A binder for this site on a DUF4166 domain-containing protein from Lysobacter faces a problem of mixed chemistry. A helix rich in leucine and isoleucine and a nearby loop bearing a phenylalanine offer nonpolar surface, while arginines stand close by. The binder has to cover the hydrocarbon without depriving those charges of water or a polar partner.

The target sequence is: MDRILSITLFQRLLGAEFFHLAPAIKELHGRHGDFRHAGVASVRRGRGPLKALLARIAGLPPTMEDAPIEVRFNSTADGEVWRRRFGTAAMQSRLRAGDGLLVERLGPCTFGIRLVRIGKELAWTVERARLFGIMQLPATLFDGVRCRESEDEAGRYRFFVEARLPVIGLLIRYEGWLQPADAVTAG

The starting binder, a minibinder of 94 residues, is: NEIIEEYEEILKEYEKQIEELEKEAKKVEFKGSEEEKEEFNMVRSLFYMFSDGFKKFLEKARENGEIDEEEAEEFLKALKLMLEELAELIKKSE

In silico complex, binder last:
Amino acid sequence: MDRILSITLFQRLLGAEFFHLAPAIKELHGRHGDFRHAGVASVRRGRGPLKALLARIAGLPPTMEDAPIEVRFNSTADGEVWRRRFGTAAMQSRLRAGDGLLVERLGPCTFGIRLVRIGKELAWTVERARLFGIMQLPATLFDGVRCRESEDEAGRYRFFVEARLPVIGLLIRYEGWLQPADAVTAG
Amino acid sequence: NEIIEEYEEILKEYEKQIEELEKEAKKVEFKGSEEEKEEFNMVRSLFYMFSDGFKKFLEKARENGEIDEEEAEEFLKALKLMLEELAELIKKSE
């Protein structure tokens, strides 16, 4: 058993930068094995039937305000699985390292993401994307994607994700906070 | 190969469904707003783009002798959602 000697995916990708992140971010990305965080999130979908279709194809959650969110993580030496639940809507992604990037497989999409530390916060910058593993998407589609992690005044992990498509505008925005969720119920 | 052939048959069924929806749209003189007509054409175009992509995906799977079924299922899910949206657009325009 070498679990104590293993570093997490995010520690590998960020190296020394990891240790300058806010405590709540380090806590989430420094955990191994199976664990849960829970909190509250709000989701805003862009308007219009085409954006609704694109969001459904990508497996994105519907509009909801102050809804419960749970994220179940499986973190191993080979990568991570994130199972997010916004209210009743599920969204799963698989994460690994590749070419110095965070590679995230979410629904039909595979993203190559550069992790950038900004102060104590963490930004996810999409550098490339493939659809269905074979269709390269134009890089300019992702100029309007902002993904940021931070720590709020209460010391909680916070996330902000906004995806705006060229010309047609907002596809989705979601934000909220998470904290470690105890699996023990009675006791 | 038998799994790939099953996926090809499903794609043929979906292609048959879009052809039927296109005929239905023409027969009833699709009466939606210009915005709804444009959406119909955009979703139809997206369907054919993804359908062509899926054919290439299956060709590559044959060459490699293996198929990522999770990706295949995501392809088919996307095509089915597009068919459902096209059907809804016709229904709303009636």

All structures and outcomes here are computed rather than measured, each effect coming from a comparison of predicted interfaces.

The binder presents its second and third helices to the site. In the starting model, its nonpolar side chains meet target L53, I57 and F132, and its E70, E71 and E84 form salt bridges with target R94, R105 and R56, respectively. Each mutant is compared with the parent sequence, meaning the best design up to that point.

In the event of A78S, predicted affinity for the target stays about the same. Binder A78, in the third helix, rests against target I57, whereas serine only grazes I57, P108 and F132. Serine adds just a hydroxyl group, and its small size presumably lets it fit despite the nonpolar surroundings. The parent sequence keeps alanine.

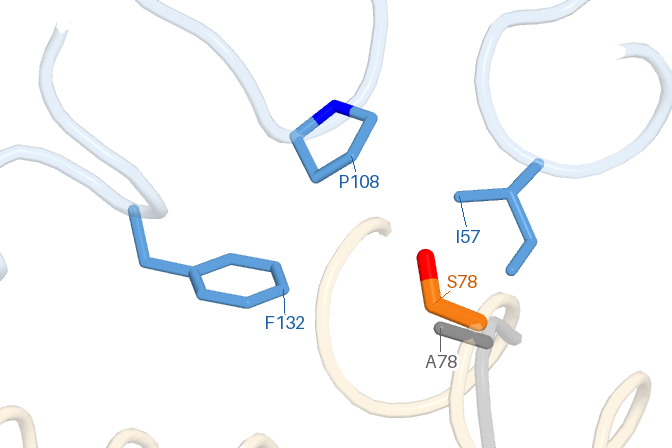
A78S beside target I57, P108 and F132, with the old side chain in gray, the new one in orange and target residues in blue. Dashes in these pictures mark polar contacts in a single prediction; some don't hold up in repeat predictions, and the text doesn't count them.

In terms of modelled binding, E39D/F75I makes the binder inferior to the parent sequence. Binder position 39, in the second helix, still meets target P49, and position 75, in the third, still meets F132. Elsewhere, binder F50 gains contact with target P108, while binder E71 no longer lies against R105. A branched isoleucine may match F132 less well than an aromatic ring does, but this mutant cannot separate the two substitutions. The pair is dropped.

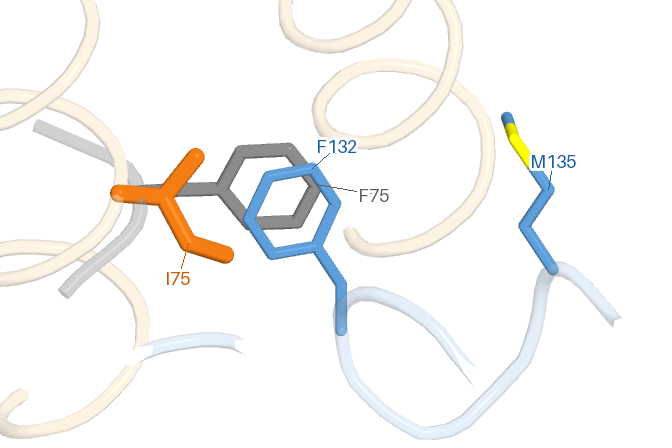
F75I with target F132 and M135.

Were the binder to take on A78M, the expected result would be a large loss of binding. Where alanine sits against target I57, methionine leaves the model without a reliable bound arrangement. Both residues are nonpolar, so the likely difficulty is size: a long side chain here may hold the third helix away from the target. Alanine stays.

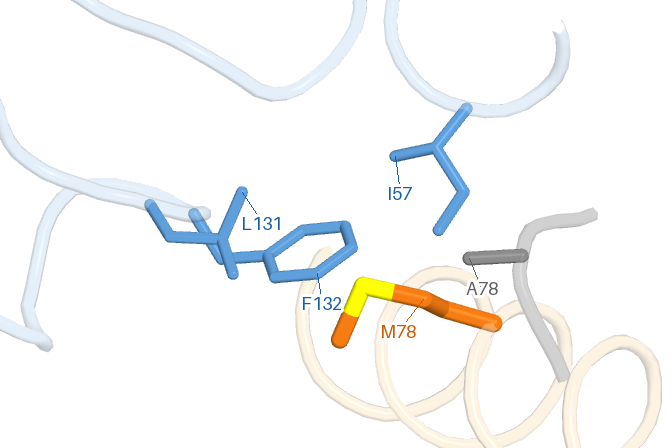
A78M with target I57, L131 and F132.

For L46F, the prediction is weaker binding. Binder L46, in the second helix, only brushes target L54, and with phenylalanine the complex cannot be placed with confidence. A light contact need not mean that there is room to spare, and a broad, rigid ring may not fit where leucine does. The substitution is discarded.

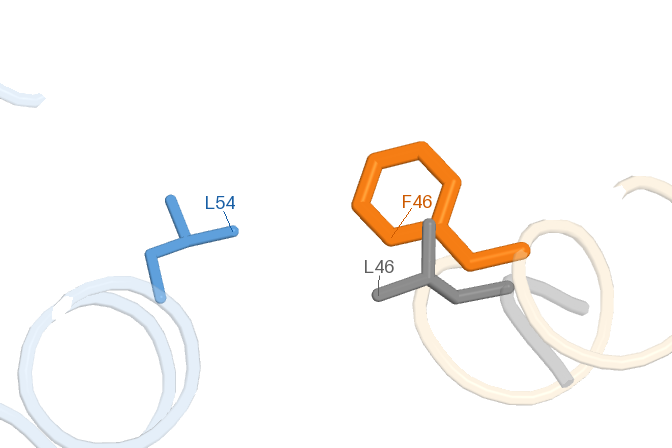
L46F with target L54.

Bearing the E71N substitution, the binder is predicted to bind more strongly. Binder E71, in the third helix, lies along target R105 and forms a salt bridge with it. Asparagine instead hydrogen-bonds to R105 and to the backbone of F132, and also rests against F132. An amide can both donate and accept hydrogen bonds, which plausibly lets it link the arginine and the loop in a way that a carboxylate cannot. E71N enters the parent sequence.

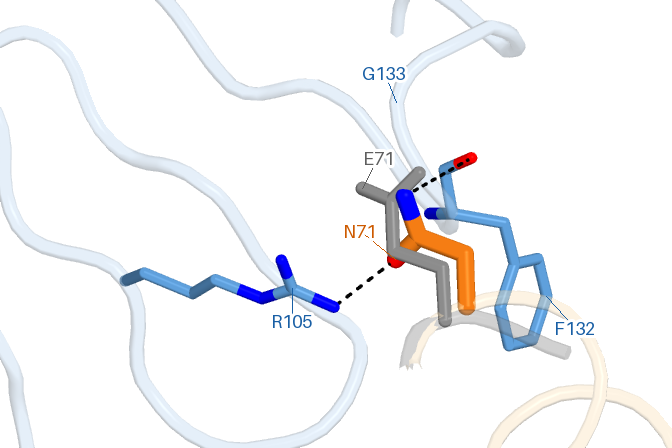
E71N with target R105, F132 and G133.

The E84M variant should, by computation, bind about as well as the parent sequence. Binder E84, in the third helix, gives up its salt bridge with target R56, and methionine makes only glancing contact there. The ion pair apparently contributes little, as is common where water competes for both charges. E84 is retained.

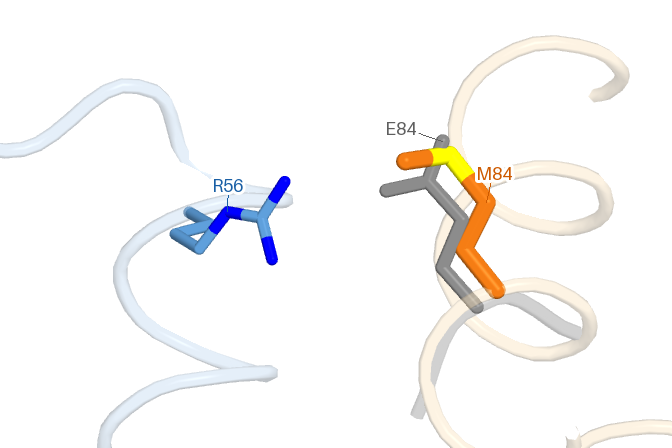
E84M with target R56.

In the event of M82R, predicted affinity falls sharply. Binder M82, in the third helix, lies against target I57, and the arginine mutant yields no dependable model of the complex. The substitution probably forces a long, charged side chain onto a nonpolar patch, where it would shed water without finding a partner. It is not carried forward.

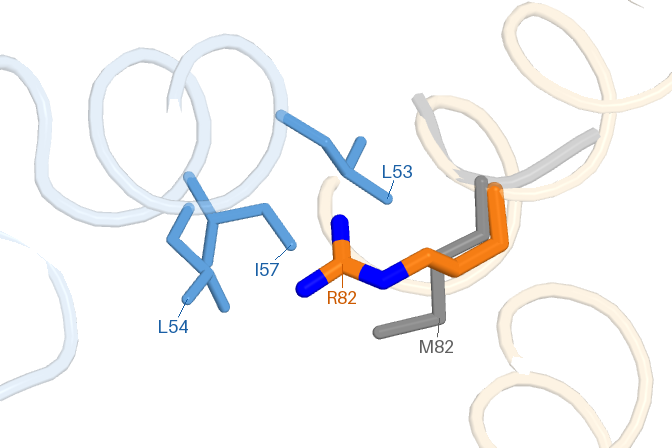
M82R, laid onto the earlier design's pose, with target L53, L54 and I57.

As for binding the target, E39D on its own is predicted to make the binder superior to the parent sequence. The shorter acid keeps the contact with target P49, while binder E85 leaves target L53 and forms a salt bridge with R56. A slight repositioning may be responsible, though the contacts at position 39 do not explain the gain. The result casts suspicion on F75I in the earlier pair, with the caveat that the parent sequence has since acquired N71. E39D is adopted.

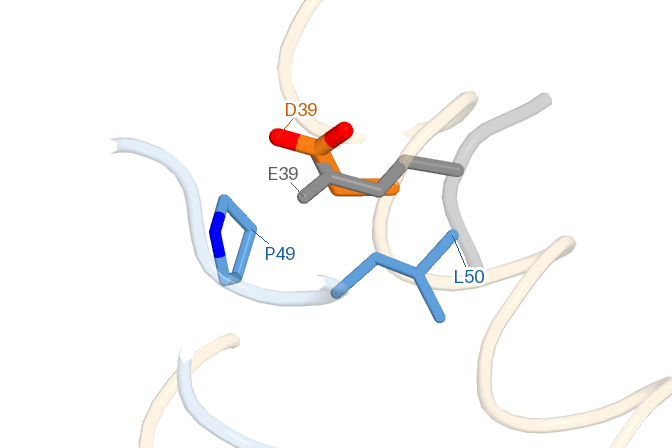
E39D with target P49 and L50.

Were the binder to take on F50I/K77R, the computed result would be an improvement in binding. Binder position 50, in the second helix, touches target F132 as either residue. In the third helix, K77 has no persistent contact, whereas R77 lies against target I57 and hydrogen-bonds to the backbone of R56 and I57. The salt bridge from binder E85 to R56 disappears. Carbonyl groups at the end of a helix are good partners for a guanidinium group, which makes R77 an attractive explanation, but a contribution from I50 cannot be excluded. Both substitutions join the parent sequence.

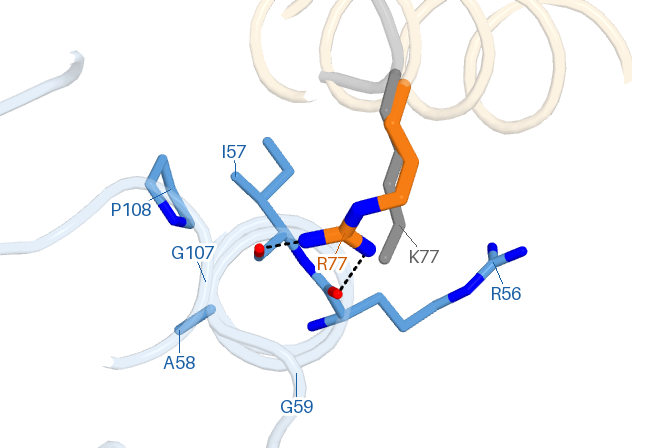
K77R with target R56, I57, A58, G59, P108 and G107.

For A78L, the forecast is much weaker binding. Binder A78 now touches both target I57 and F132, and with leucine no trustworthy complex emerges. As with methionine, a side chain of suitable chemistry seems too large for the space between the target's helix and loop. Alanine remains.

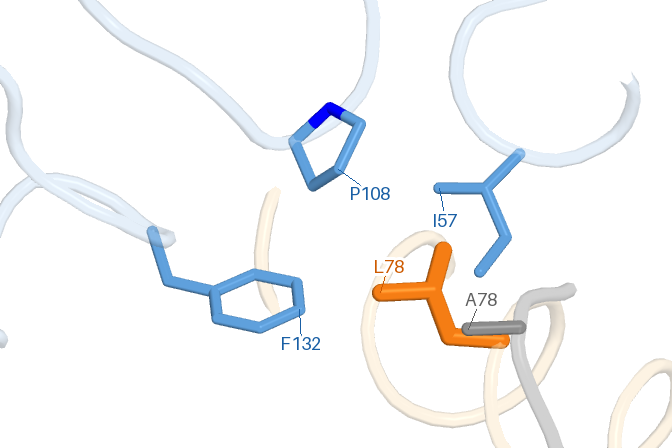
A78L with target I57, P108 and F132.

With the M82A substitution, the binder is expected to hold the target more strongly. In this parent sequence, M82 contacts target L53 and I57, and alanine keeps only L53. Its neighbours adjust: binder L46 settles against L53, binder V43 shifts from L53 to P49, and binder E85 also reaches P49. Removing bulk may let both binder helices seat better around the target helix, a reading that also fits the predicted loss with arginine. M82A is carried forward.

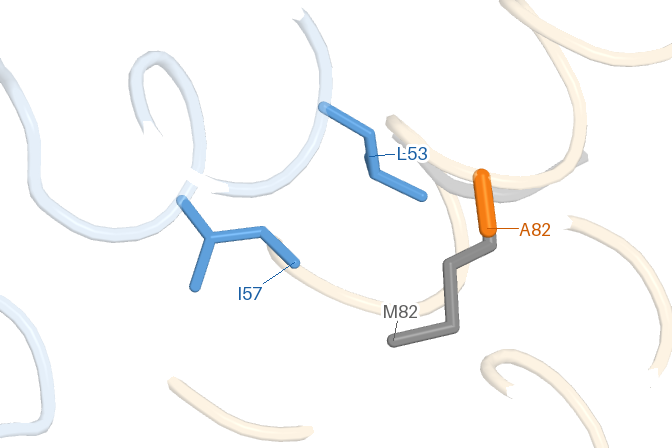
M82A with target L53 and I57.

The M42E variant should bind as well as the parent sequence, according to the model. Binder position 42, in the second helix, touches target L50 with either side chain. Glutamate can presumably offer its methylene groups to the leucine while leaving its charge in water. With no advantage to the change, methionine is kept.

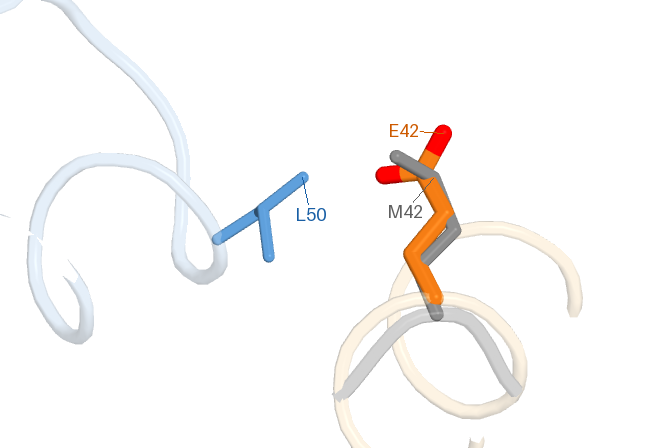
M42E with target L50.

In the event of A78R, computed affinity drops steeply. The alanine contacts with target I57 and F132 give way to a complex that cannot be modelled reliably. Arginine brings charge as well as bulk, but methionine and leucine suggest that bulk alone is enough to explain the loss. The parent sequence is unchanged.

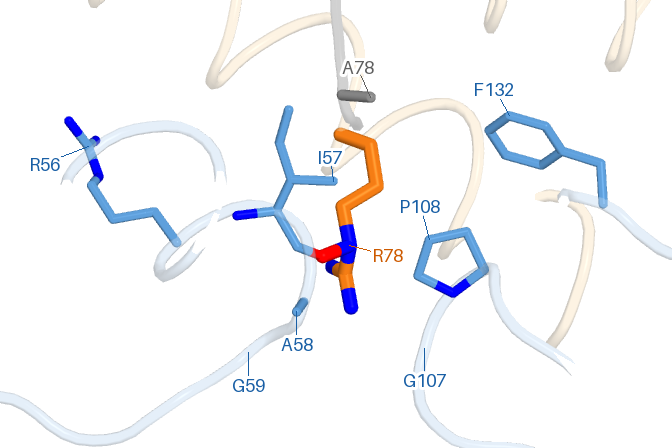
A78R with target residues including R56, I57, P108 and F132.

In terms of predicted binding, F57N/A78V leaves the binder inferior to the parent sequence. Binder position 57, in the second helix, still touches target I134, and V78 still touches target I57 and F132. However, binder N71 loses its hydrogen bond to R105, and binder E85 loses a salt bridge with R56 that is present again in the parent model. Valine may nudge the third helix outward, or asparagine may be a poorer partner for I134 than phenylalanine is. The effects cannot be separated, and neither substitution is kept.

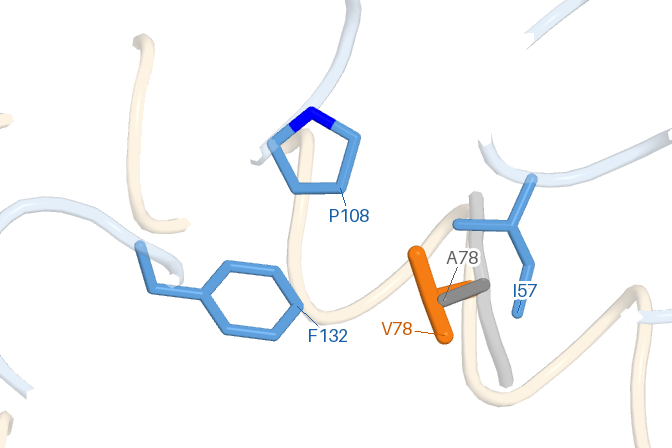
A78V with target I57, P108 and F132.

Were the binder to take on E70Y, the prediction would be essentially no change in binding. Binder E70, in the third helix, forms a salt bridge with target R94 and lies against R105. Tyrosine gives up the bridge, rests on R105 and G107, and hydrogen-bonds to the G107 backbone. Meanwhile, binder N71 loses its hydrogen bonds to R105 and the F132 backbone. Gains and losses appear to cancel, and E70 stays.

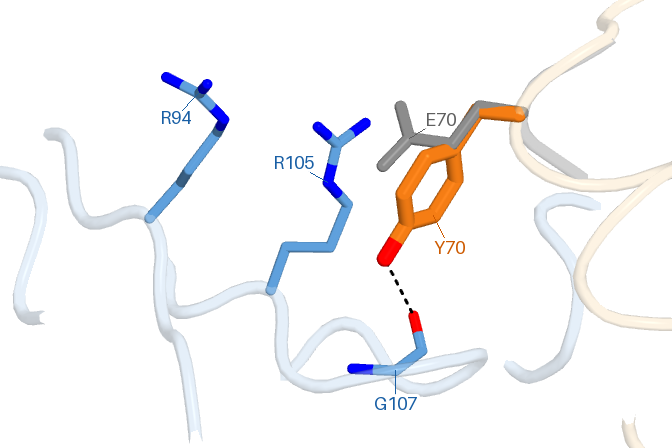
E70Y with target R94, R105 and G107.

For V43L, the modelled verdict is no real difference. Binder V43, in the second helix, touches target P49, and the longer leucine reaches L53 as well. Binder E85 moves from P49 to L53, and binder L89 loses contact with P49. The extra carbon seems to redistribute the packing without improving it, so valine is retained.

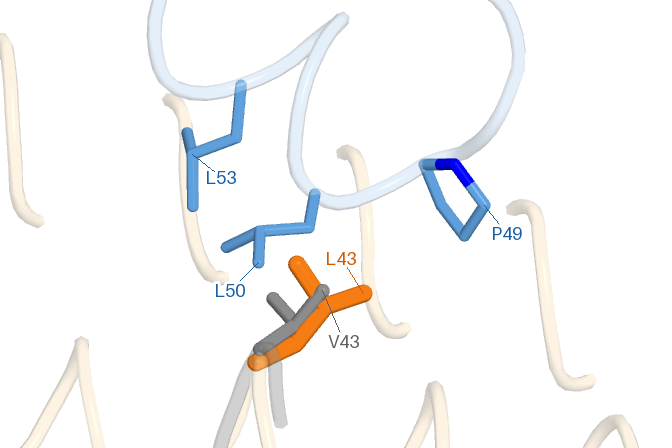
V43L with target P49, L50 and L53.

The best design overall is E39D/F50I/E71N/K77R/M82A. Its interface is modelled with confidence, and it is predicted to bind far better than the starting binder.

Its sequence is: NEIIEEYEEILKEYEKQIEELEKEAKKVEFKGSEEEKEDFNMVRSLFYMISDGFKKFLEKARENGEIDEENAEEFLRALKLALEELAELIKKSE

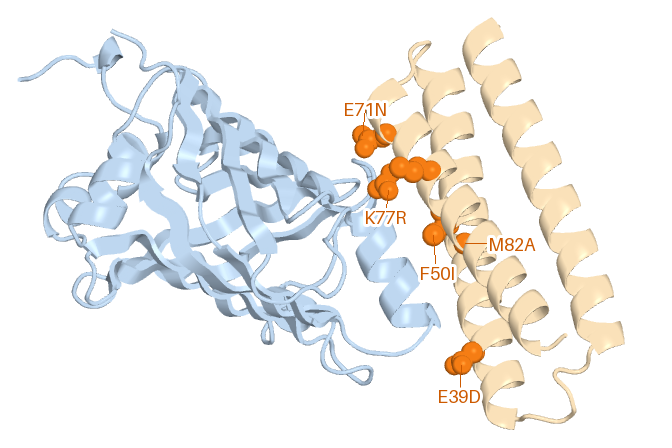
The final complex, with the target in pale blue, the binder in pale orange and the side chains that differ from the start as orange spheres.

The predictions favor a binder that meets this target's nonpolar surface closely, with small side chains at the center. Binder position 78, against target I57 and F132, suits alanine and tolerates serine, while methionine, leucine and arginine are strongly disfavored. Position 82, against target L53, prefers alanine to methionine and should not be arginine. Around them, binder L46 covers target L53 and L54, L81 meets R56 and I57, F75 meets F132, and F57 meets I134. Phenylalanine is best avoided at binder position 46, and the evidence for keeping the rings at 57 and 75 comes only from paired substitutions.

Among the polar positions, the predictions favor asparagine at binder 71, linking target R105 to the F132 backbone, and aspartate at 39, beside target P49. They also favor arginine at 77, which reaches the backbone of target R56 and I57, although it is tested only together with I50. Binder positions 42, 43, 70 and 84 each accept the alternative tried, and the salt bridges at 70 and 84 appear replaceable. The favored design keeps bulk and charge out of the nonpolar center and surrounds it with hydrogen bonds that reach the target's backbone.